An exposed stretch of protein that mixes acidic and hydrophobic residues poses an awkward problem: a binder must cover the nonpolar side chains without stranding charges or backbone groups away from water. Such a site, made of strands and their adjoining loops, was presented to a nanobody by an (S)-ureidoglycine aminohydrolase cupin domain-containing protein from Actinomycetes. All structures and rankings described here came from computation, and none from experiment.

The target, possibly one domain of the full protein, was: MRKSQIDATEYEPFLEDGQQLGEVHWLRQSSGAEVVHLAGVWRISPEEAPESFEYPFETEETIHVLEGSVTIDVPGAEPLFLTEGDIASFTKGTVSTWTVQAPFRKFFVCS

The starting nanobody was: EVQLVESGGGLVQAGGSLRLSCVASGITVEDDYLAWYRQPPGNERDWVATIGGDSTYYADSVKGRFTVSRDNAKNTLYLQMNSLEPEDTATYYCWDRNRIIWGQGTLVTVSS

Folding the sequences together gives this model.
């Protein structure tokens, strides 16, 4: 059993393409080849955010936007705009492009 | 079978040094994001250090004392721990983010 808060201050770097892309506060990092369960808060500052970035969903992922906004483009679909309070869920194998309006924070669960 | 196995833990006096190893088998971790975490007795698992590509990152509590590295020829991640303090006492785990697998842990006890 793990407890944390959405305003937690302890973060570690989140790496993508050999570079830091924001920071993560983990709630869960469970193991097992048959079971994936990751959960936490991801954040990115205006100083760190690129204009856009590619985000391949390598797991099922559900998010709750806590701060800021994002436009998520998936080939073959209308762009999805999410802002504070919105929730969304994405299927493993979806390839997306994210354009964040930082500062941005999301709570996420991957499985 | 895919697994990560830590070794090198033990009892050491404060001010001493230890080098931990994490050997991967059944997978090649050369291009993976690898990390060390530690779990102090009765506490939650805390992040210690991460290595990805040529970059290394450290928790504030270990900066300047700990060094993470890897040897791709041996498929092994290392943690060099210097100037050990009693608060460094913990079970140390390696984690592969890309594969989402943990090692079994190695216990480090630092006595005063």
């Amino acid at each position: 059993m793990r407890k944390s808060q959405i305003d937690a201050t302890e973060y570690e770097p989140f790496l993508e393409d050999g570079q830091q892309l924001g920071e993560v506060h983990w709630l869960r990092q469970s193991s097992g080849a048959e079971v994936v369960h990751l959960a936490g808060v991801w954040r990115i500052s205006p100083e760190e955010a690129p204009e856009s970035f590619e985000y391949p969903f390598e797991t099922e992922e559900t998010i709750h936007v806590l701060e800021g906004s994002v436009t998520i483009d998936v080939p073959g679909a209308e762009p999805l705009f999410l802002t504070e309070g919105d929730i969304a869920s994405f299927t493993k194998g979806t390839v997306s492009t994210w354009t964040v309006q930082a500062p941005f924070r999301k709570f996420f669960v991957c499985s | 079978e895919v697994q990560l196995v830590e070794s090198g833990g033990g009892l050491v006096q404060a001010g001493g040094s230890l080098r931990l190893s994490c050997v991967a088998s059944g997978i090649t971790v050369e291009d993976d994001y690898l990390a060390w975490y530690r779990q102090p007795p009765g506490n939650e698992r805390d992040w210690v250090a991460t290595i990805g590509g040529d970059s290394t990152y450290y928790a504030d509590s270990v900066k300047g004392r700990f060094t993470v590295s890897r040897d791709n020829a041996k498929n092994t991640l290392y943690l060099q721990m210097n100037s050990l303090e009693p608060e460094d006492t913990a079970t140390y785990y390696c984690w592969d983010r890309n594969r989402i697998i943990w090692g079994q842990g190695t216990l480090v006890t630092v006595s005063s």

Residues were numbered sequentially along each chain, without an antibody numbering scheme. At the outset, the binder's Tyr33, Trp47, Tyr57 and Arg97 lay along the target segment from Glu12 to Gly18, while its Tyr37 hydrogen-bonded to target Glu12 and Gln29. Binder Trp95, Ile100 and Trp102 covered a neighboring patch formed by the target's Trp26, Gln29, Ser31, Val36 and Leu38. Each round applied replacements to the binder's running best and was judged against it.

Round 1 made the replacement G52I in CDR2, and the design ranked far lower. The glycine had only grazed target Leu15, and with isoleucine there the complex could not be modelled reliably. Although a hydrophobic side chain might seem a natural partner for leucine, this branched one probably needed more room than the position offered. The starting design remained the running best.

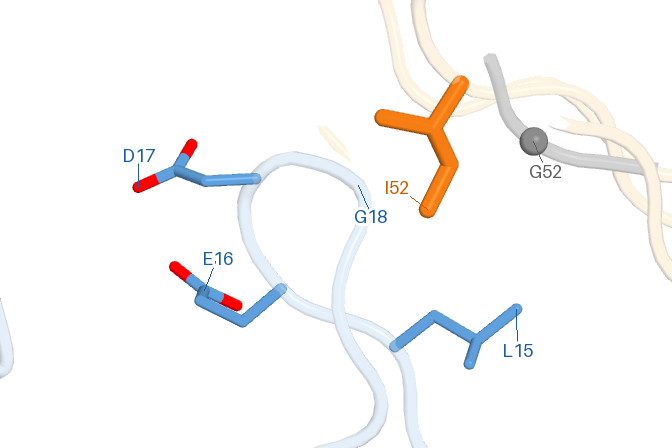
The G52I replacement is shown near target Leu15, Glu16, Asp17 and Gly18, with the old side chain in gray, the new one in orange and the target's residues in blue. Each close-up shows one of several predicted models, with close polar atoms joined by dashes; the discussion ignores those that don't recur across predictions.

Round 2 combined S55F in CDR2 with W95L in CDR3 and ranked lower. Phe55 rested against target Gly18, which the serine had hardly reached. However, Trp95 had lain against target Trp26 and Gln29, whereas leucine merely brushed Gln29. Binder Arg97 gained bonds to target Glu12 and Gln29, while Tyr33 lost part of its hold on the target loop. Removing the broad indole ring was a plausible cause, but the two replacements could not be judged separately. Neither was kept.

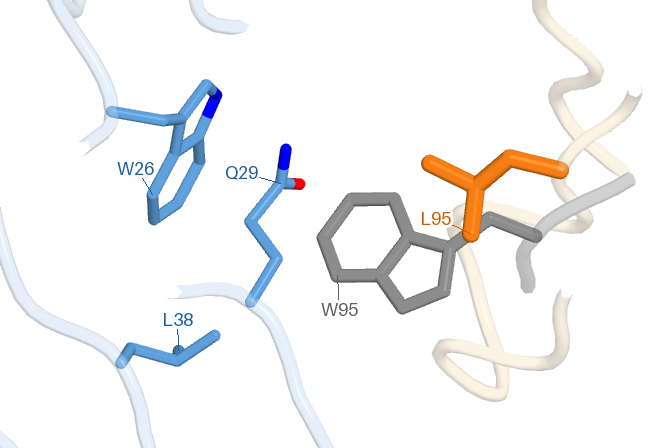
Position 95 is shown with W95L, beside target Trp26, Gln29 and Leu38.

In round 3, W95H alone ranked much lower and was discarded. No dependable binding arrangement emerged to replace the contacts with target Trp26 and Gln29. Histidine is aromatic, but smaller and more polar than tryptophan. Taken with the leucine variant, this suggested that the patch needed a large, flat, mostly nonpolar surface.

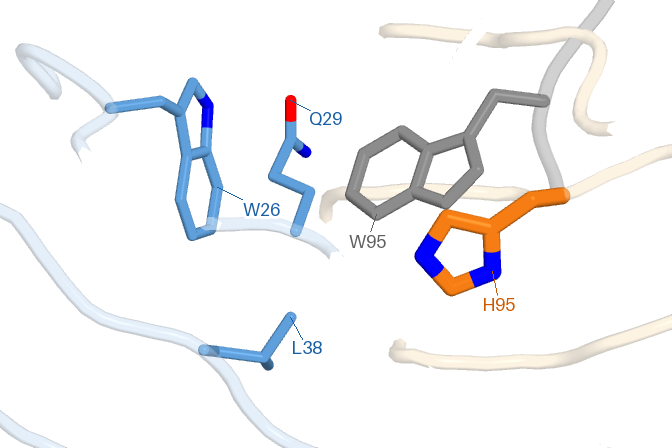
The W95H replacement is drawn with target Trp26, Gln29 and Leu38.

Round 4 introduced Y33E in CDR1, which ranked higher and became the running best. Tyrosine had contacted target Leu15 and Glu16 and hydrogen-bonded to the backbone of Asp17 and Gly18. Glutamate kept only the Leu15 contact, and the salt bridge from binder Arg97 to target Glu16 also disappeared. The contacts did not explain the gain, especially with an acid placed near an acidic loop. Possibly the bulky ring had fitted less comfortably than its interactions implied.

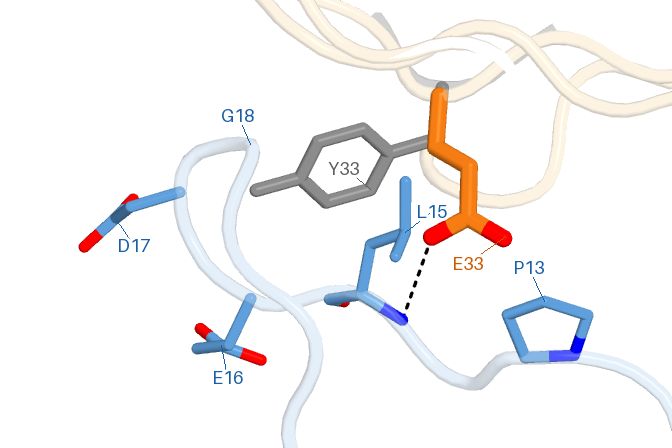
The Y33E replacement appears alongside target Pro13 and Leu15 through Gly18.

Pairing S55F with R97W in CDR3 gave a lower ranking in round 5. Arg97 had lain against target Phe14 and donated a hydrogen bond to the backbone of Leu15. Tryptophan gave up both to contact target Trp26, while Phe55 settled against target Gln19. New hydrogen bonds from binder Glu33 to the backbone of target Asp17 and Gly18 did not compensate. A flexible, positive side chain probably suited this acidic strand better, although S55F may have contributed to the decline. Both were dropped.

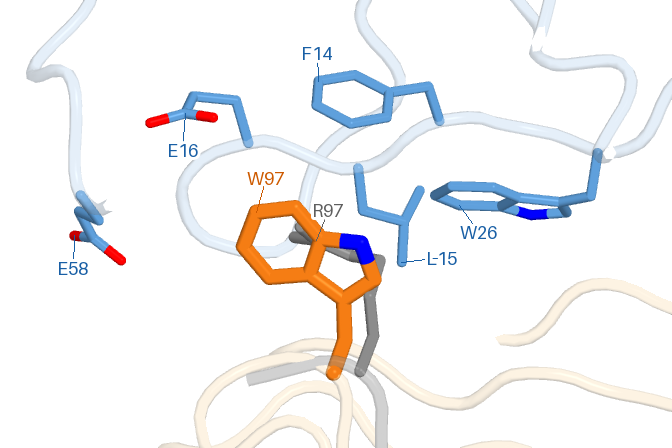
The R97W replacement is shown among target Phe14, Leu15, Glu16, Trp26 and Glu58.

Round 6 tested G52E, and it too ranked below the running best. Glutamate pressed against target Leu15 and Gly18, which glycine had only skimmed, and hydrogen-bonded to the Gly18 backbone. Binder Arg97 regained its salt bridge with target Glu16, but framework Glu44 lost one with target Arg2. The added contacts may have come at the price of crowding or of charge repulsion near target Asp17. Glycine was retained.

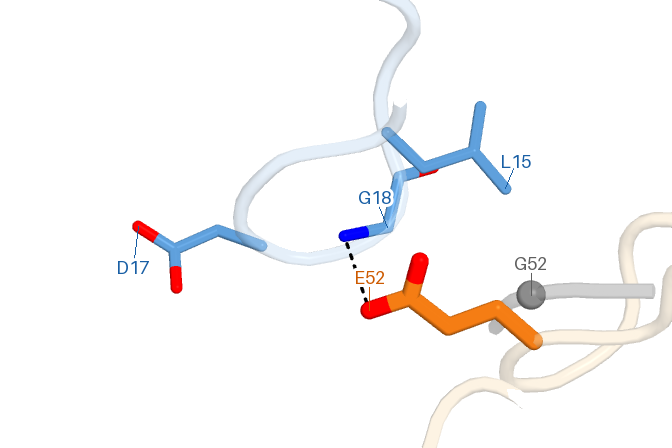
Target Leu15, Asp17 and Gly18 are drawn around the G52E replacement.

With G53D in CDR2, round 7 left the ranking essentially unchanged. Aspartate made fuller contact with target Gly18 than glycine had, and binder Thr50 came to rest on target Leu15. Position 53 apparently had space for a side chain, but filling it offered no clear advantage, and the running best stood.

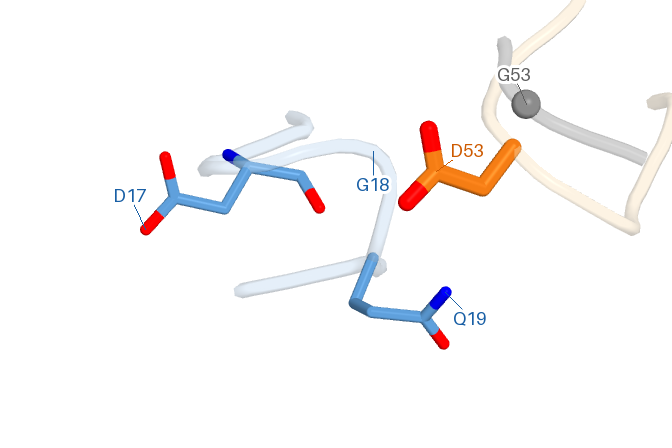
The G53D replacement is shown next to target Asp17, Gly18 and Gln19.

Round 8 joined G53F to S55T and ranked about level with the running best. Despite its size, Phe53 touched target Gly18 as lightly as glycine had, and Thr55 lost the serine's faint contact with that residue. Both positions seemed to lie at the rim of the interface, where side chains can point into solvent. The pair was not adopted.

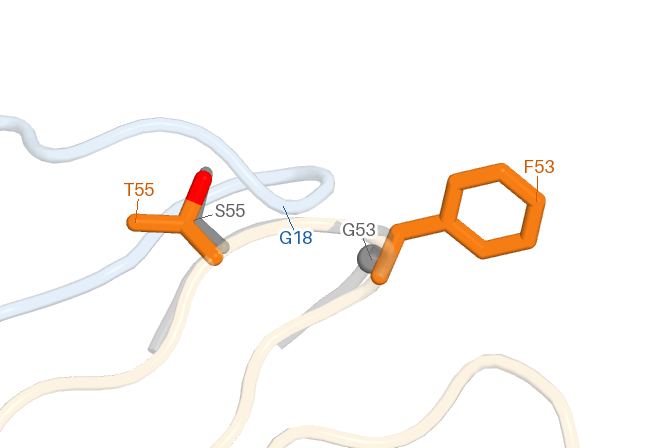
The G53F and S55T replacements are drawn with target Gly18.

In round 9, G52D together with G53R again ranked about the same. Asp52 contacted target Leu15 and Gly18 and hydrogen-bonded to the Gly18 backbone, while Arg53 formed a salt bridge with target Asp17. Binder Ser55 also bonded to the Gly18 backbone, and Arg97 paired with target Glu16. The shorter acid may have fitted position 52 more easily than glutamate, or the arginine may have offset its cost. Exposed polar bonds often gain little over those made with water, which could explain the tie. Neither replacement was carried forward.

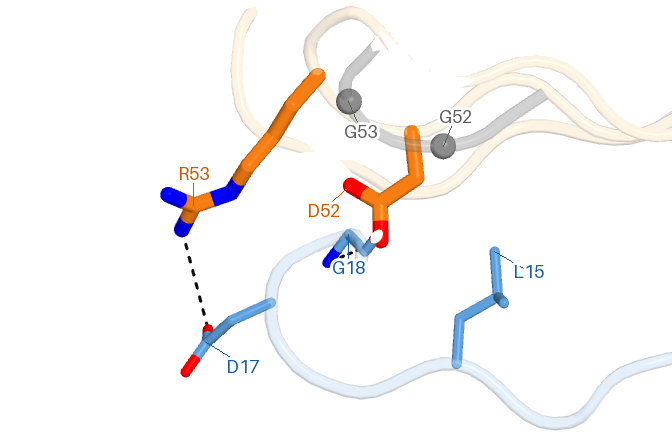
The G52D and G53R replacements are shown facing target Leu15, Asp17 and Gly18.

Round 10 made I51N in CDR2, with no appreciable change in rank. Isoleucine had made no lasting contact with the target, and asparagine only grazed target Leu15. Binder Thr50 contacted that leucine and Arg97 bridged to target Glu16, but both interactions had appeared before without improving the ranking. Ile51 stayed.

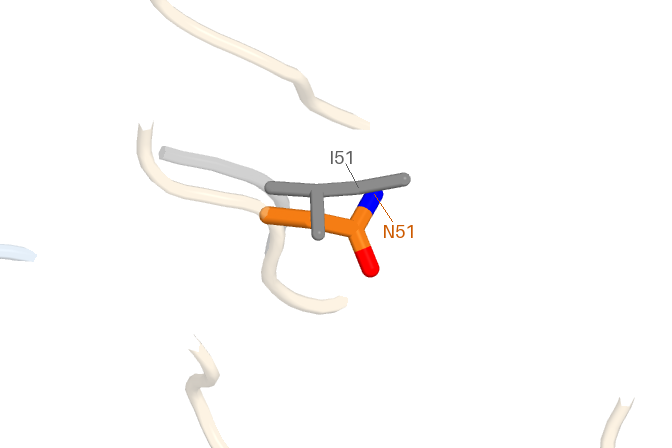
The I51N replacement is shown with no target residue near enough to be drawn.

Y57Q in CDR2 and I101L in CDR3, combined in round 11, ranked lower. Tyr57 had spanned target Pro13 and Leu15, whereas glutamine reached only Pro13. Position 101 brushed target Ser31 with either side chain, and binder Trp95 lost contact with target Gln29. Aromatic rings sit well against proline and leucine, so the missing tyrosine was the likelier cause, though it was not tested alone. The running best was unchanged.

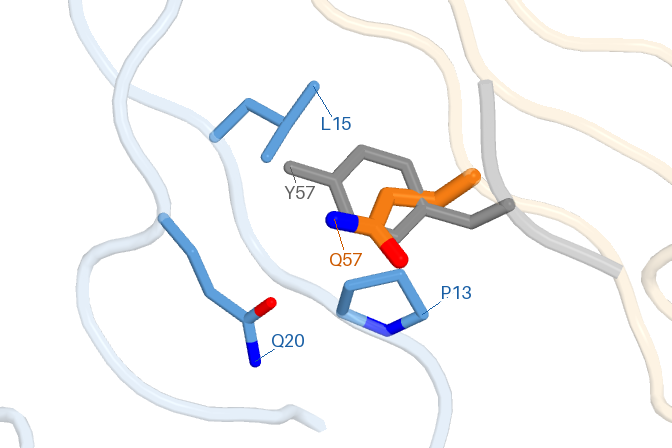
The Y57Q replacement is drawn beside target Pro13, Leu15 and Gln20.

Round 12 brought together E33D and R97K, and the design ranked higher. Asp33 preserved the contact with target Leu15 and added a hydrogen bond to the Gly18 backbone. Lys97 kept arginine's contact with target Phe14 and its bond to the Leu15 backbone, and also formed a salt bridge with Glu16. Binder Thr50 contacted target Leu15 as well. Each replacement conserved charge in a more compact side chain, perhaps placing it more precisely, but their shares of the gain were unknown. Both entered the running best.

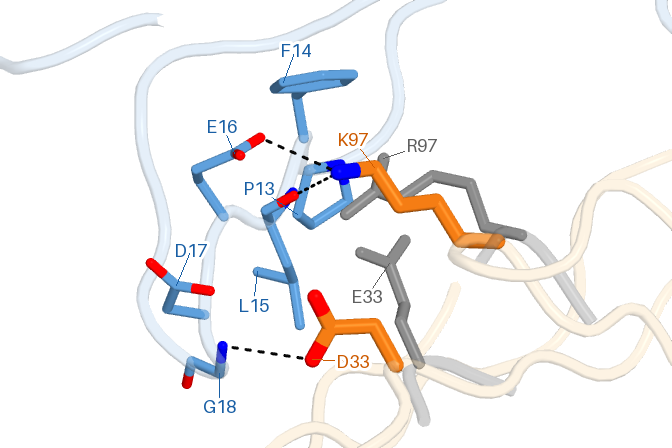
The E33D and R97K replacements are shown along target Pro13 through Gly18.

Round 13 tried G52R, which ranked far lower and was set aside. Where glycine had lightly touched target Leu15 and Gly18, arginine left no credible model of the complex. A positive charge might have complemented target Asp17, but size seemed to matter more. Isoleucine, glutamate and arginine had all ranked below glycine, and only the short aspartate, accompanied by G53R, had held level.

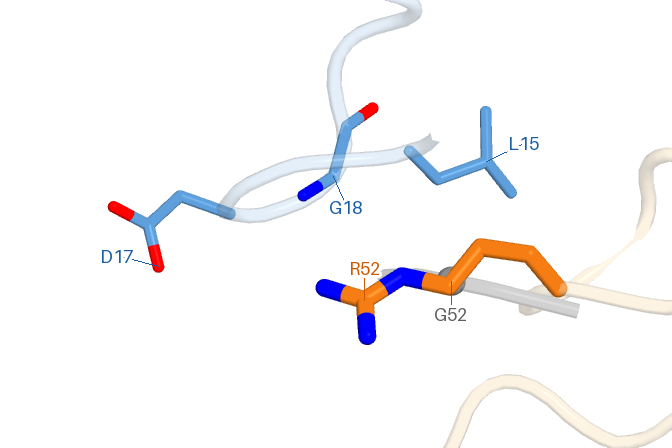
The G52R replacement appears near target Leu15, Asp17 and Gly18.

The ranking hardly moved in round 14, which made T56I in CDR2. Neither threonine nor isoleucine engaged the target consistently, so the added hydrophobic surface had no partner. Binder Asp33 gained a hydrogen bond to the backbone of target Asp17 without evident benefit, and the replacement was not kept.

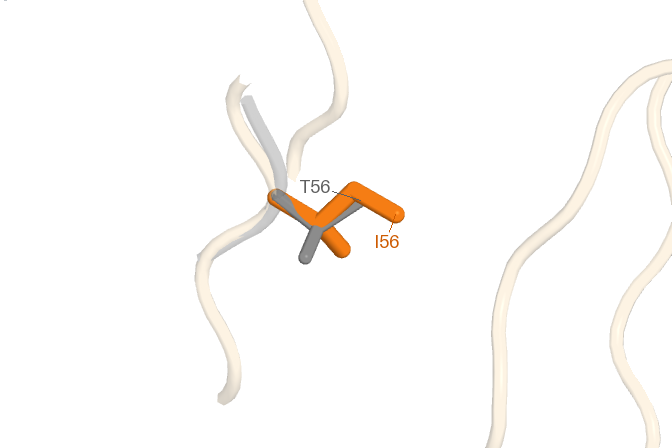
The T56I replacement is shown without target residues, as none lies close enough.

Round 15 paired R99G with I100L in CDR3 and ranked higher, giving a new running best. Position 99 had no persistent target contact before or after. Leu100 retained the backbone hydrogen bond to target Ser31 and the contact with Val36, let go of Leu38, and added a main-chain hydrogen bond with Gly32. Binder Trp95, which by then had lain against target Leu38, exchanged it for Trp26 and hydrogen-bonded to Ser31. Glycine's flexibility, the loss of isoleucine's branch near the backbone, or both may have let the loop settle more closely.

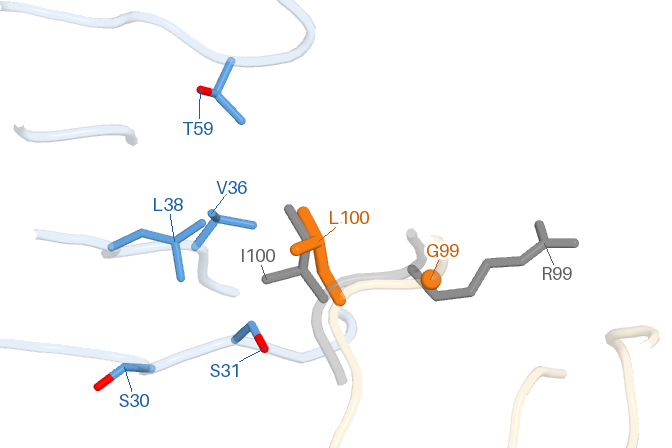
The R99G and I100L replacements are drawn with target Ser30, Ser31, Val36, Leu38 and Thr59.

In round 16, Y57H with K97E ranked lower and was not retained. His57 still contacted target Pro13 and Leu15 but lost Gln20, which tyrosine had by then reached. Glu97 only skimmed target Phe14, surrendering lysine's interactions with Leu15 and its salt bridge with Glu16. The binder's Trp95 also lost target Trp26 and its bond to Ser31, and Leu100 lost its bond with target Gly32. Charge reversal beside Glu16 was the most plausible cause, although the smaller ring at position 57 may have added to it.

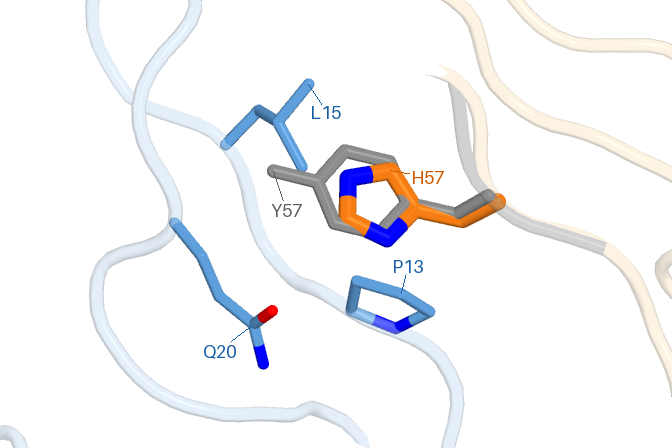
The Y57H replacement is shown beside target Pro13, Leu15 and Gln20.

The best design overall came from round 15 and differed from the start by Y33D, R97K, R99G and I100L. It ranked far higher than the starting nanobody, and its interface was predicted with confidence.

Its sequence was: EVQLVESGGGLVQAGGSLRLSCVASGITVEDDDLAWYRQPPGNERDWVATIGGDSTYYADSVKGRFTVSRDNAKNTLYLQMNSLEPEDTATYYCWDKNGLIWGQGTLVTVSS

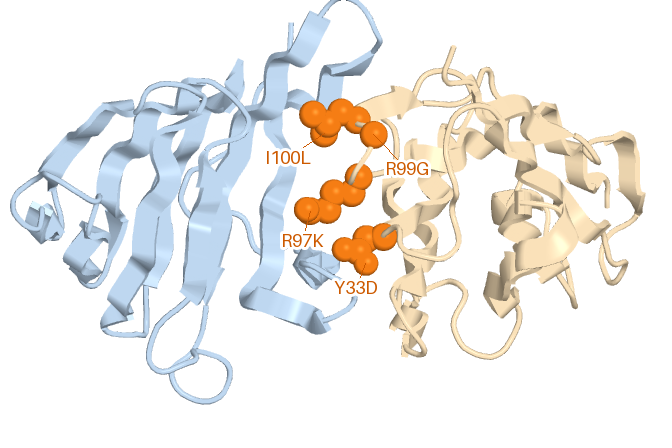
The whole final complex is shown with the target in pale blue, the binder in pale orange and the side chains that differ from the start as orange spheres.

The predictions favored a binder that covered the target's nonpolar patches with large rings and met its acidic segment with well-placed polar groups. Binder Trp95 lay against target Trp26 and Gln29, and Tyr57 against target Pro13, Leu15 and Gln20. At position 97, a flexible, positive side chain, lysine in the best design, contacted target Phe14, the Leu15 backbone and Glu16. A short acid at position 33 bonded to the backbone of target Asp17 and Gly18, while Gly99 with Leu100 suited the approach to target Ser31, Gly32 and Val36. Framework Tyr37, Glu44, Trp47 and Trp102 also carried the interface, although they were never varied.

The predictions weighed against long or bulky side chains at binder position 52 and smaller ones at 95. With less certainty, because those replacements came in pairs, they also disfavored losing Tyr57, removing the positive charge at 97 and placing phenylalanine at 55. The replacements tried at 51, 53 and 56 offered little, and extra contacts around the edge of the site did not by themselves make a design rank higher.